Side-chain substitutions in a minibinder against a MazG-like protein

The target was an NTP pyrophosphohydrolase MazG-like domain-containing protein from Actinomycetes, possibly a single domain of it. The site spanned several helices and adjoining loops, mixing charged and nonpolar side chains. All structures and binding outcomes described here came from a model, not from measurement.

Target sequence: MKPLPPGPLTLAQIQEYVSKMELERGFADSTTVDQALKLAEETGEVCKAVRKSASLSMDPNSRVGELGAELADVLIYVASIANREDIDLGQALRDKELVNEQRTWH

Starting binder sequence: HHHHHHHLNKFERKFAKKLLKKAKKELKKKRKKHKKFKKKSFKKLKKLKKNGGSTEEDFDDFLEKFMKTNRKMRDEISRIRSQIFQLEFELAN

Computed backbone of the complex, before any changes:
Amino acid sequence: MKPLPPGPLTLAQIQEYVSKMELERGFADSTTVDQALKLAEETGEVCKAVRKSASLSMDPNSRVGELGAELADVLIYVASIANREDIDLGQALRDKELVNEQRTWH
Amino acid sequence: HHHHHHHLNKFERKFAKKLLKKAKKELKKKRKKHKKFKKKSFKKLKKLKKNGGSTEEDFDDFLEKFMKTNRKMRDEISRIRSQIFQLEFELAN
């Protein structure tokens, strides 16, 4: 499997990579519900990693990469859900922000 | 940069609703086709992995064809979703 290129990545590139990864690794059969449950579990791992990061002054060898790894897993599950629902994440974000801007508060 | 709402008149609203219904029907059709394509692709890949005569090149060629077709189907669906969003946004005033 071709690795992700160095430098900045677009949301479309991340979604494409996840599609390829899931096909190659045999995860393509999972449902959207399955991936949503994994996302929920992964948010717990993020919380755990955040708690450890808050303690970093006590263990300088504790790697910030643990939180980064958990955030990467969250991103993969988000992309996995989006792919299954045929949602372009970049467009979904733009659409949501347009709606938010129309909610005039004063 | 500000976005301006266009208020639809009575005839424009009726036409937009007709287009919206059509786009939603087309979205359902294209999503069903894409789901079938992904299912068939997964089954074909499993067979390639079991075939003792399959090469690394055969596997790479399959993946390249899958990604090209998958991208085309995703782009088509994304365009339909964008059309639906725009129509709904305009109808909401």

The 93-residue binder met the target mainly through two helices. Each variant was built on the baseline, the best design up to that point, and compared with it. Residues belong to the binder unless assigned to the target.

K24→E/F42→A, both in helix 1, was predicted to improve binding. F42 had rested against target L23, G26 and A28, whereas alanine only grazed target L23. Position 24 made no lasting contact in either form. The ring was evidently dispensable, though the contacts did not explain the gain. This variant became the baseline.

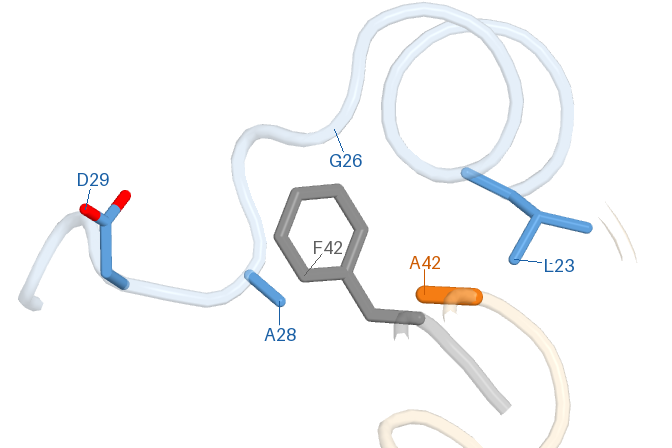
F42→A near target L23, G26 and A28, with the old side chain gray, the new one orange and target residues blue. Here and below, any dashes link polar atoms that lie close in one sampled model; the description keeps to bonds found in a majority of the models.

Given D75→R/S78→A in helix 2, the variant was expected to surpass the baseline. Position 75 stayed free of steady contacts, and position 78 only brushed target D88 before and after. Neighboring R74, however, gained a salt bridge to target D88. Replacing an acid with a base may have suited this acidic region, although neither substitution was isolated. Both were carried forward.

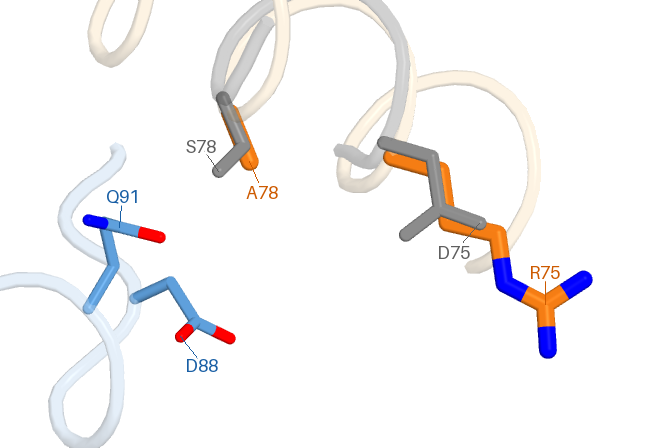
S78→A and D75→R, with target D88 and Q91.

In simulations of the complex, the R74→K/F85→Y variant bound far less favorably than the baseline. In helix 2, lysine traded arginine's contacts with target Q15 and D88 for a hydrogen bond to target N83. Tyrosine kept phenylalanine's packing against target D95 and V99, but both it and F89 lost target L98. Either the broken salt bridge or a hydroxyl on a nonpolar patch could have been responsible.

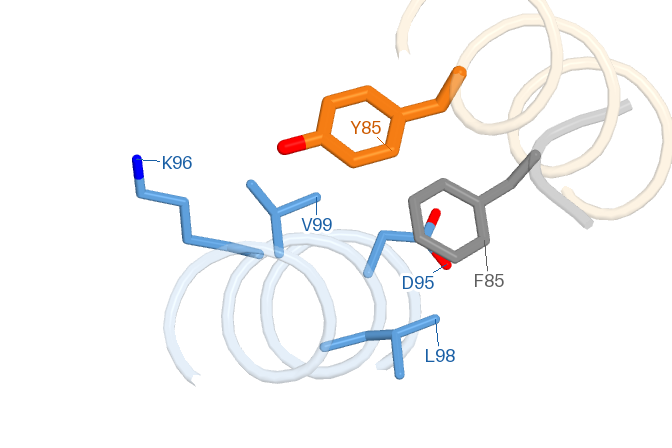
F85→Y beside target D95, L98 and V99.

The M67→A/R71→A variant was computed to bind about as well as the baseline. In the middle of helix 2, A67 kept methionine's contact with target K20, while A71 lay against target E16 in place of a salt bridge. Elsewhere, K38 gained a salt bridge to target D86, perhaps compensating. The pair was not retained.

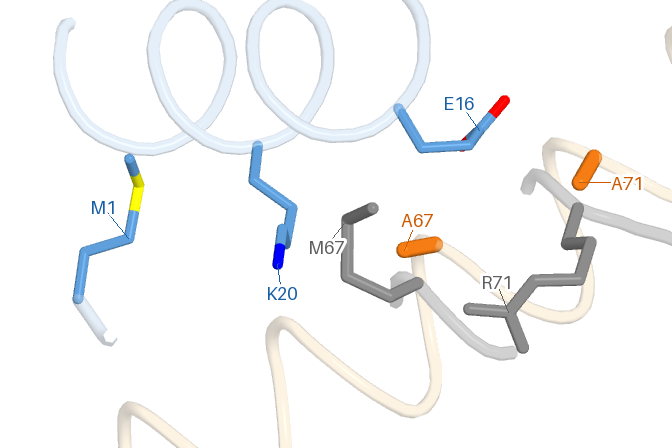
M67→A and R71→A near target E16 and K20.

L45→I/M67→A was predicted to strengthen binding. In helix 1, isoleucine covered target L23 and E24 as leucine had, and A67 still reached target E16 and K20. K38 gained bonds to target D86 and the target N83 backbone, and D60 to the target M1 backbone. Since M67→A had also appeared in the preceding variant, the difference may have come from adding isoleucine or keeping R71. This became the new baseline.

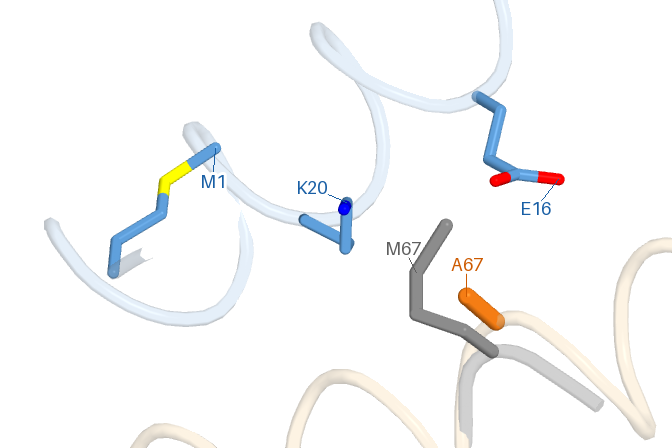
M67→A with target M1, E16 and K20.

With F85→L/F89→L, toward the end of helix 2, the variant was expected to equal the baseline. Position 85 lost target L98 but held target D95 and V99, while position 89 lost target Q102 but held target L98. Smaller nonpolar side chains thus seemed sufficient to cover this patch. The baseline kept its phenylalanines.

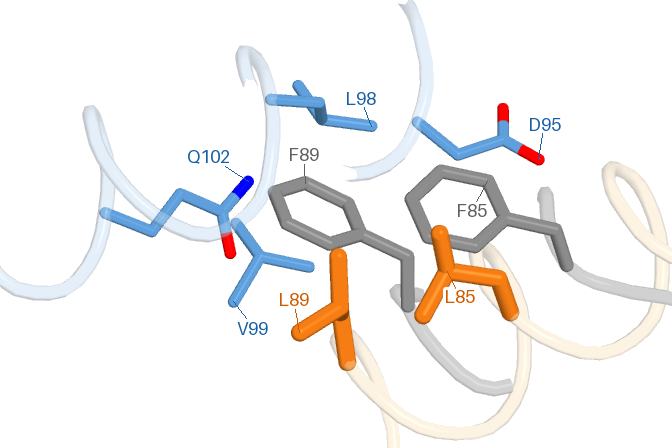
F85→L and F89→L facing target D95, L98, V99 and Q102.

When modelled, the A42→P/L63→E variant bound much less favorably than the baseline. L63, in helix 2, had nestled among target M1, K20, L23 and E24. Glutamate kept only target M1 and brought its negative charge close to target E24, suggesting repulsion as well as lost packing. P42 made closer contact with target L23 than alanine had, but may have strained helix 1.

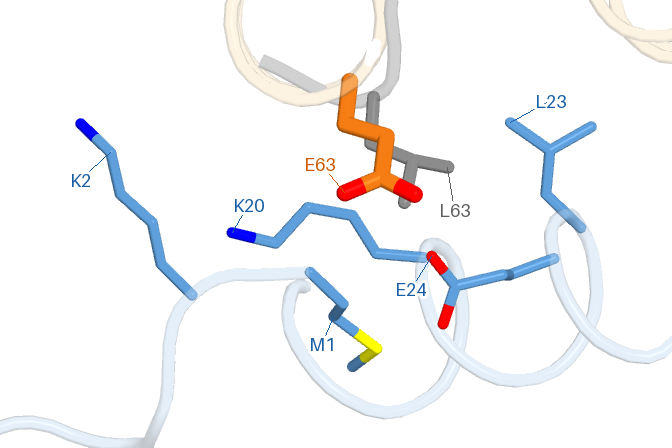
L63→E among target M1, K20, L23 and E24.

The M73→R/R79→K variant was predicted to bind about equally well. Neither helix 2 position engaged the target steadily before or after. K46 gained a salt bridge to target D29, while H34 lost its hydrogen bond to target D86. The baseline was unchanged.

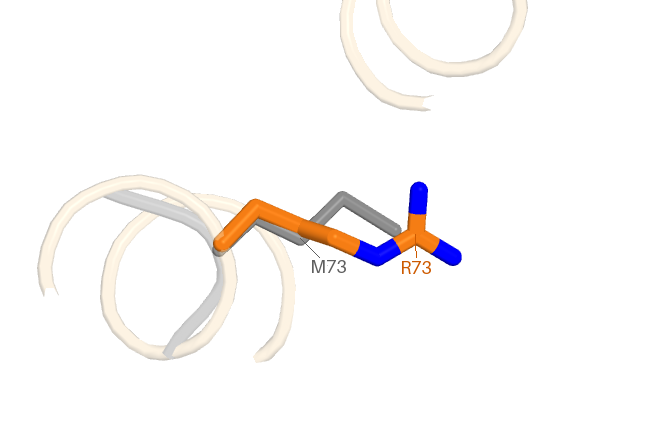
M73→R, with no target residue close enough to be drawn.

R74→E/F85→Y greatly weakened predicted binding. Glutamate gave up arginine's hydrogen bond to target Q15 and salt bridge to target D88. Tyrosine picked up target K96, but positions 85 and 89 again lost target L98. Because leucine had been tolerated at 85, a hydroxyl penalty was plausible. Both tyrosine variants also replaced R74, however, so the causes could not be separated.

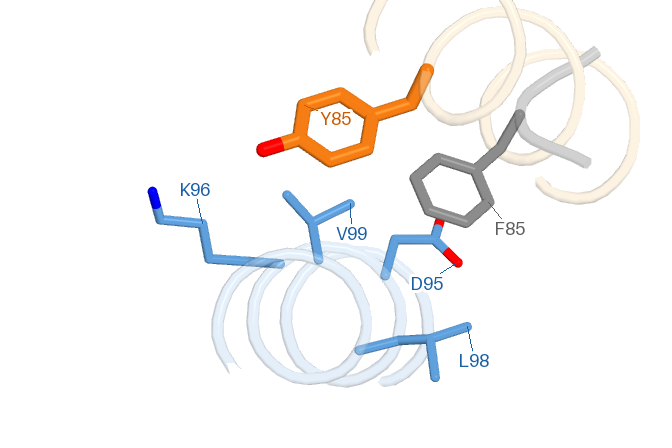
F85→Y with target D95, K96, L98 and V99.

Given R31→A/A67→P, the variant was expected to fall far short of the baseline. The model could not place it on the target with confidence, so its contacts were unknown. Alanine could not supply the salt bridge from R31, in helix 1, to target D86. Proline, lacking a backbone amide hydrogen, may have disrupted helix 2 where it crossed target E16 and K20.

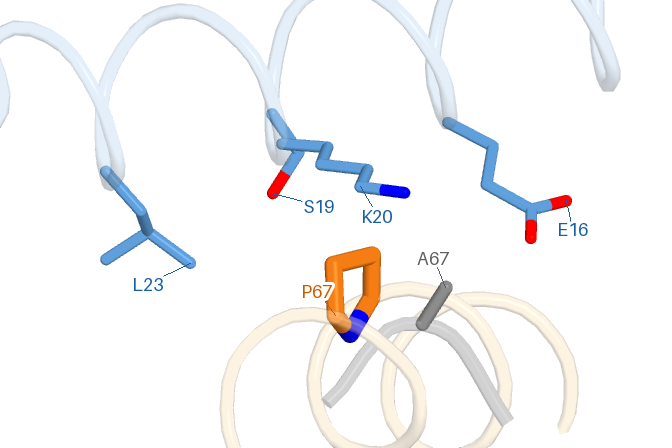
A67→P near target E16, S19, K20 and L23.

In the simulated complex, the L63→D/R71→H variant bound far less favorably than the baseline. Aspartate lost leucine's packing and sat near the like charge of target E24, while I45 lost target L23 and E24. Histidine gave up the salt bridge to target E16. Losing that bridge had been tolerated with R71→A, so the acid at 63 was the likelier cause, consistent with the glutamate variant.

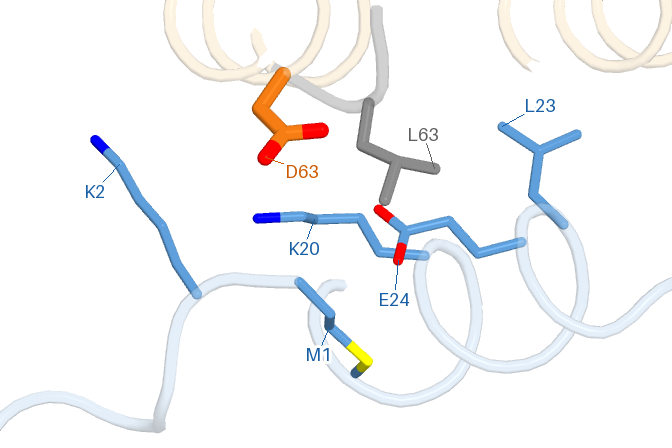
L63→D near target M1, K20, L23 and E24.

The H2→I/R31→H variant was predicted to bind worse than the baseline. Position 2, in the N-terminal loop, had no sustained contact either way. H31 still reached target D86, but through a hydrogen bond instead of a salt bridge, and R74 lost its bridge to target D88. Mostly neutral histidine seemed a poorer partner than arginine for this acidic loop.

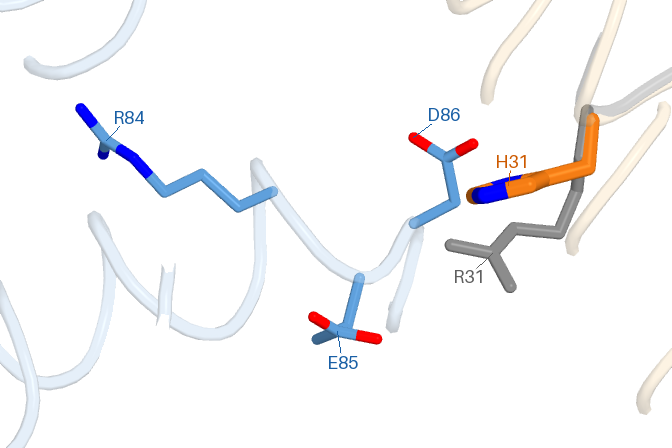
R31→H beside target R84, E85 and D86.

E64→R/A67→V was predicted to weaken binding. In helix 2, E64 had lain against target K2 and formed a salt bridge with target K20. Arginine did neither, as might be expected of a base facing lysines. Valine kept alanine's contacts with target E16 and K20, but L63 lost target M1 and L23. The charge reversal or valine's branched shape may have loosened this region.

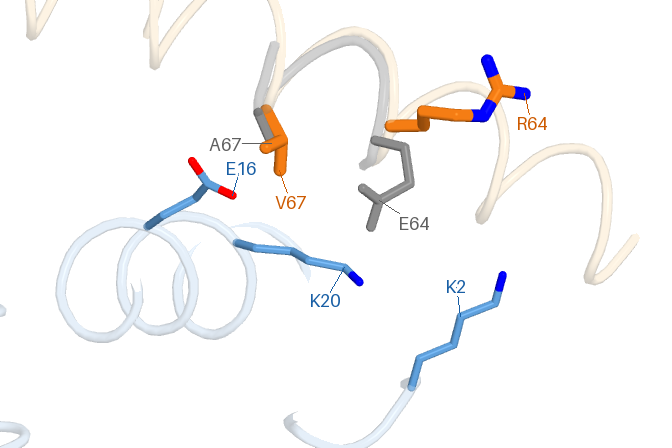
E64→R and A67→V with target K2, E16 and K20.

With A78→P/R81→H in helix 2, the variant was expected to fall short of the baseline. Proline pressed against target D88 and Q91 but lacked alanine's backbone hydrogen bond to target Q91. R81 had bonded to the backbone of target E85 and D86, whereas the shorter histidine reached only the latter. R74 also lost target Q15 and D88, suggesting a local disturbance.

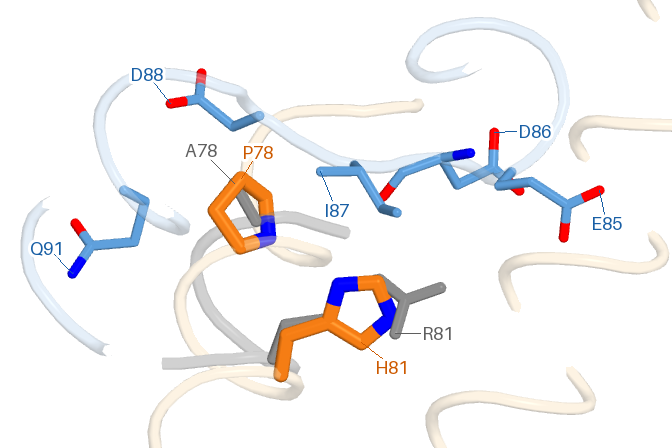
A78→P and R81→H near target E85, D86, D88 and Q91.

In simulations, the A42→L/R81→E variant bound much less favorably than the baseline. Leucine added packing against target L23 and D29. Glutamate, unable to donate arginine's hydrogen bonds, scarcely met target D86, and the salt bridges from R31 and R74 disappeared. An acid facing the acidic loop was the more plausible cause, though added bulk at 42 may have contributed.

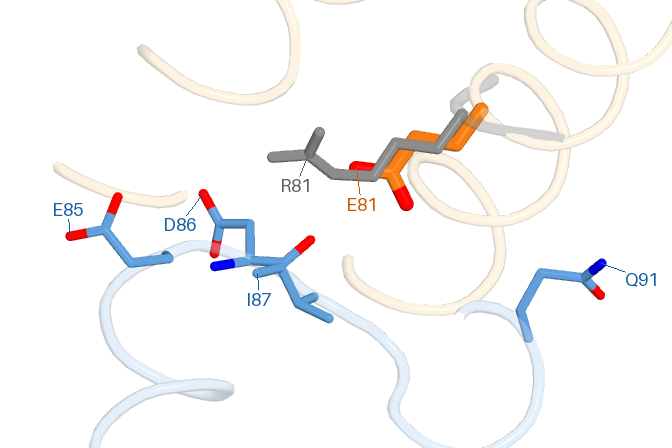
R81→E beside target E85, D86 and I87.

The F66→L/F85→L variant was computed to bind far worse, and no reliable arrangement of the complex emerged. F66, in helix 2, had covered target S19 and L23. Since F85→L had been tolerated alongside F89→L, suspicion fell on the loss of the ring at 66, although that substitution was never tested alone.

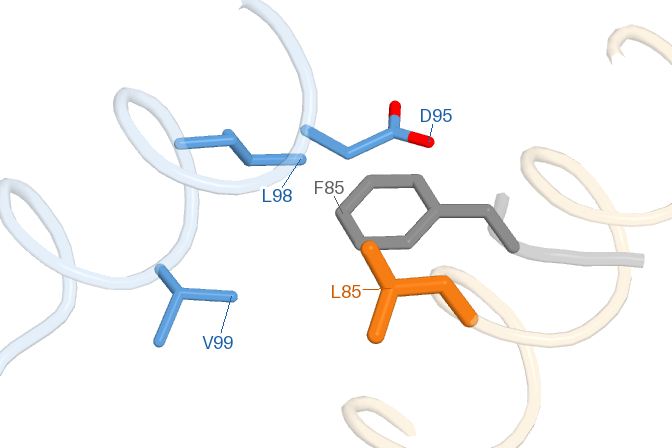
F85→L near target D95, L98 and V99.

The best design overall carried K24→E/F42→A/L45→I/M67→A/D75→R/S78→A. It was predicted to bind far better than the starting binder, with a confidently modelled interface.

Final binder sequence: HHHHHHHLNKFERKFAKKLLKKAEKELKKKRKKHKKFKKKSAKKIKKLKKNGGSTEEDFDDFLEKFAKTNRKMRREIARIRSQIFQLEFELAN

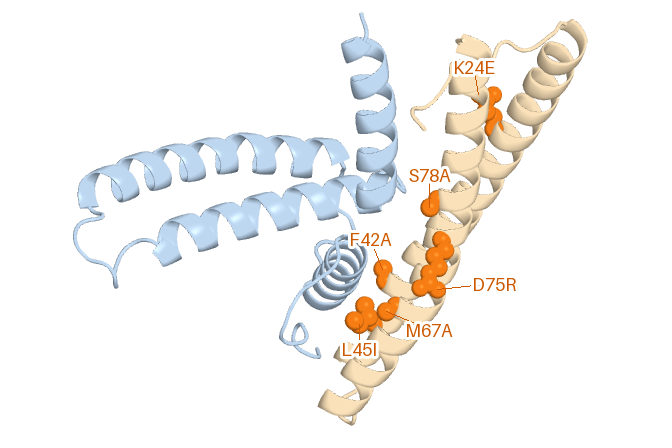
The final complex, with the target pale blue, the binder pale orange and side chains differing from the start as orange spheres.

Although the substitutions came in pairs, the predictions favored a consistent pattern. Around target L23, they favored nonpolar packing from I45, L63 and an aromatic F66, with alanine sufficient at 42 and 67. The acidic target loop around D86 and D88 was best met by long, basic side chains: R31, K38, R74 and R81. Target K20 was complemented by an acid at 64, while the bridge from R71 to target E16 appeared dispensable. Target L98 and V99 accepted phenylalanines or leucines at 85 and 89. The predictions disfavored variants with acids at 63, 74 or 81, a base at 64, histidine at 31 or 81, or proline within the helices, and possibly tyrosine at 85.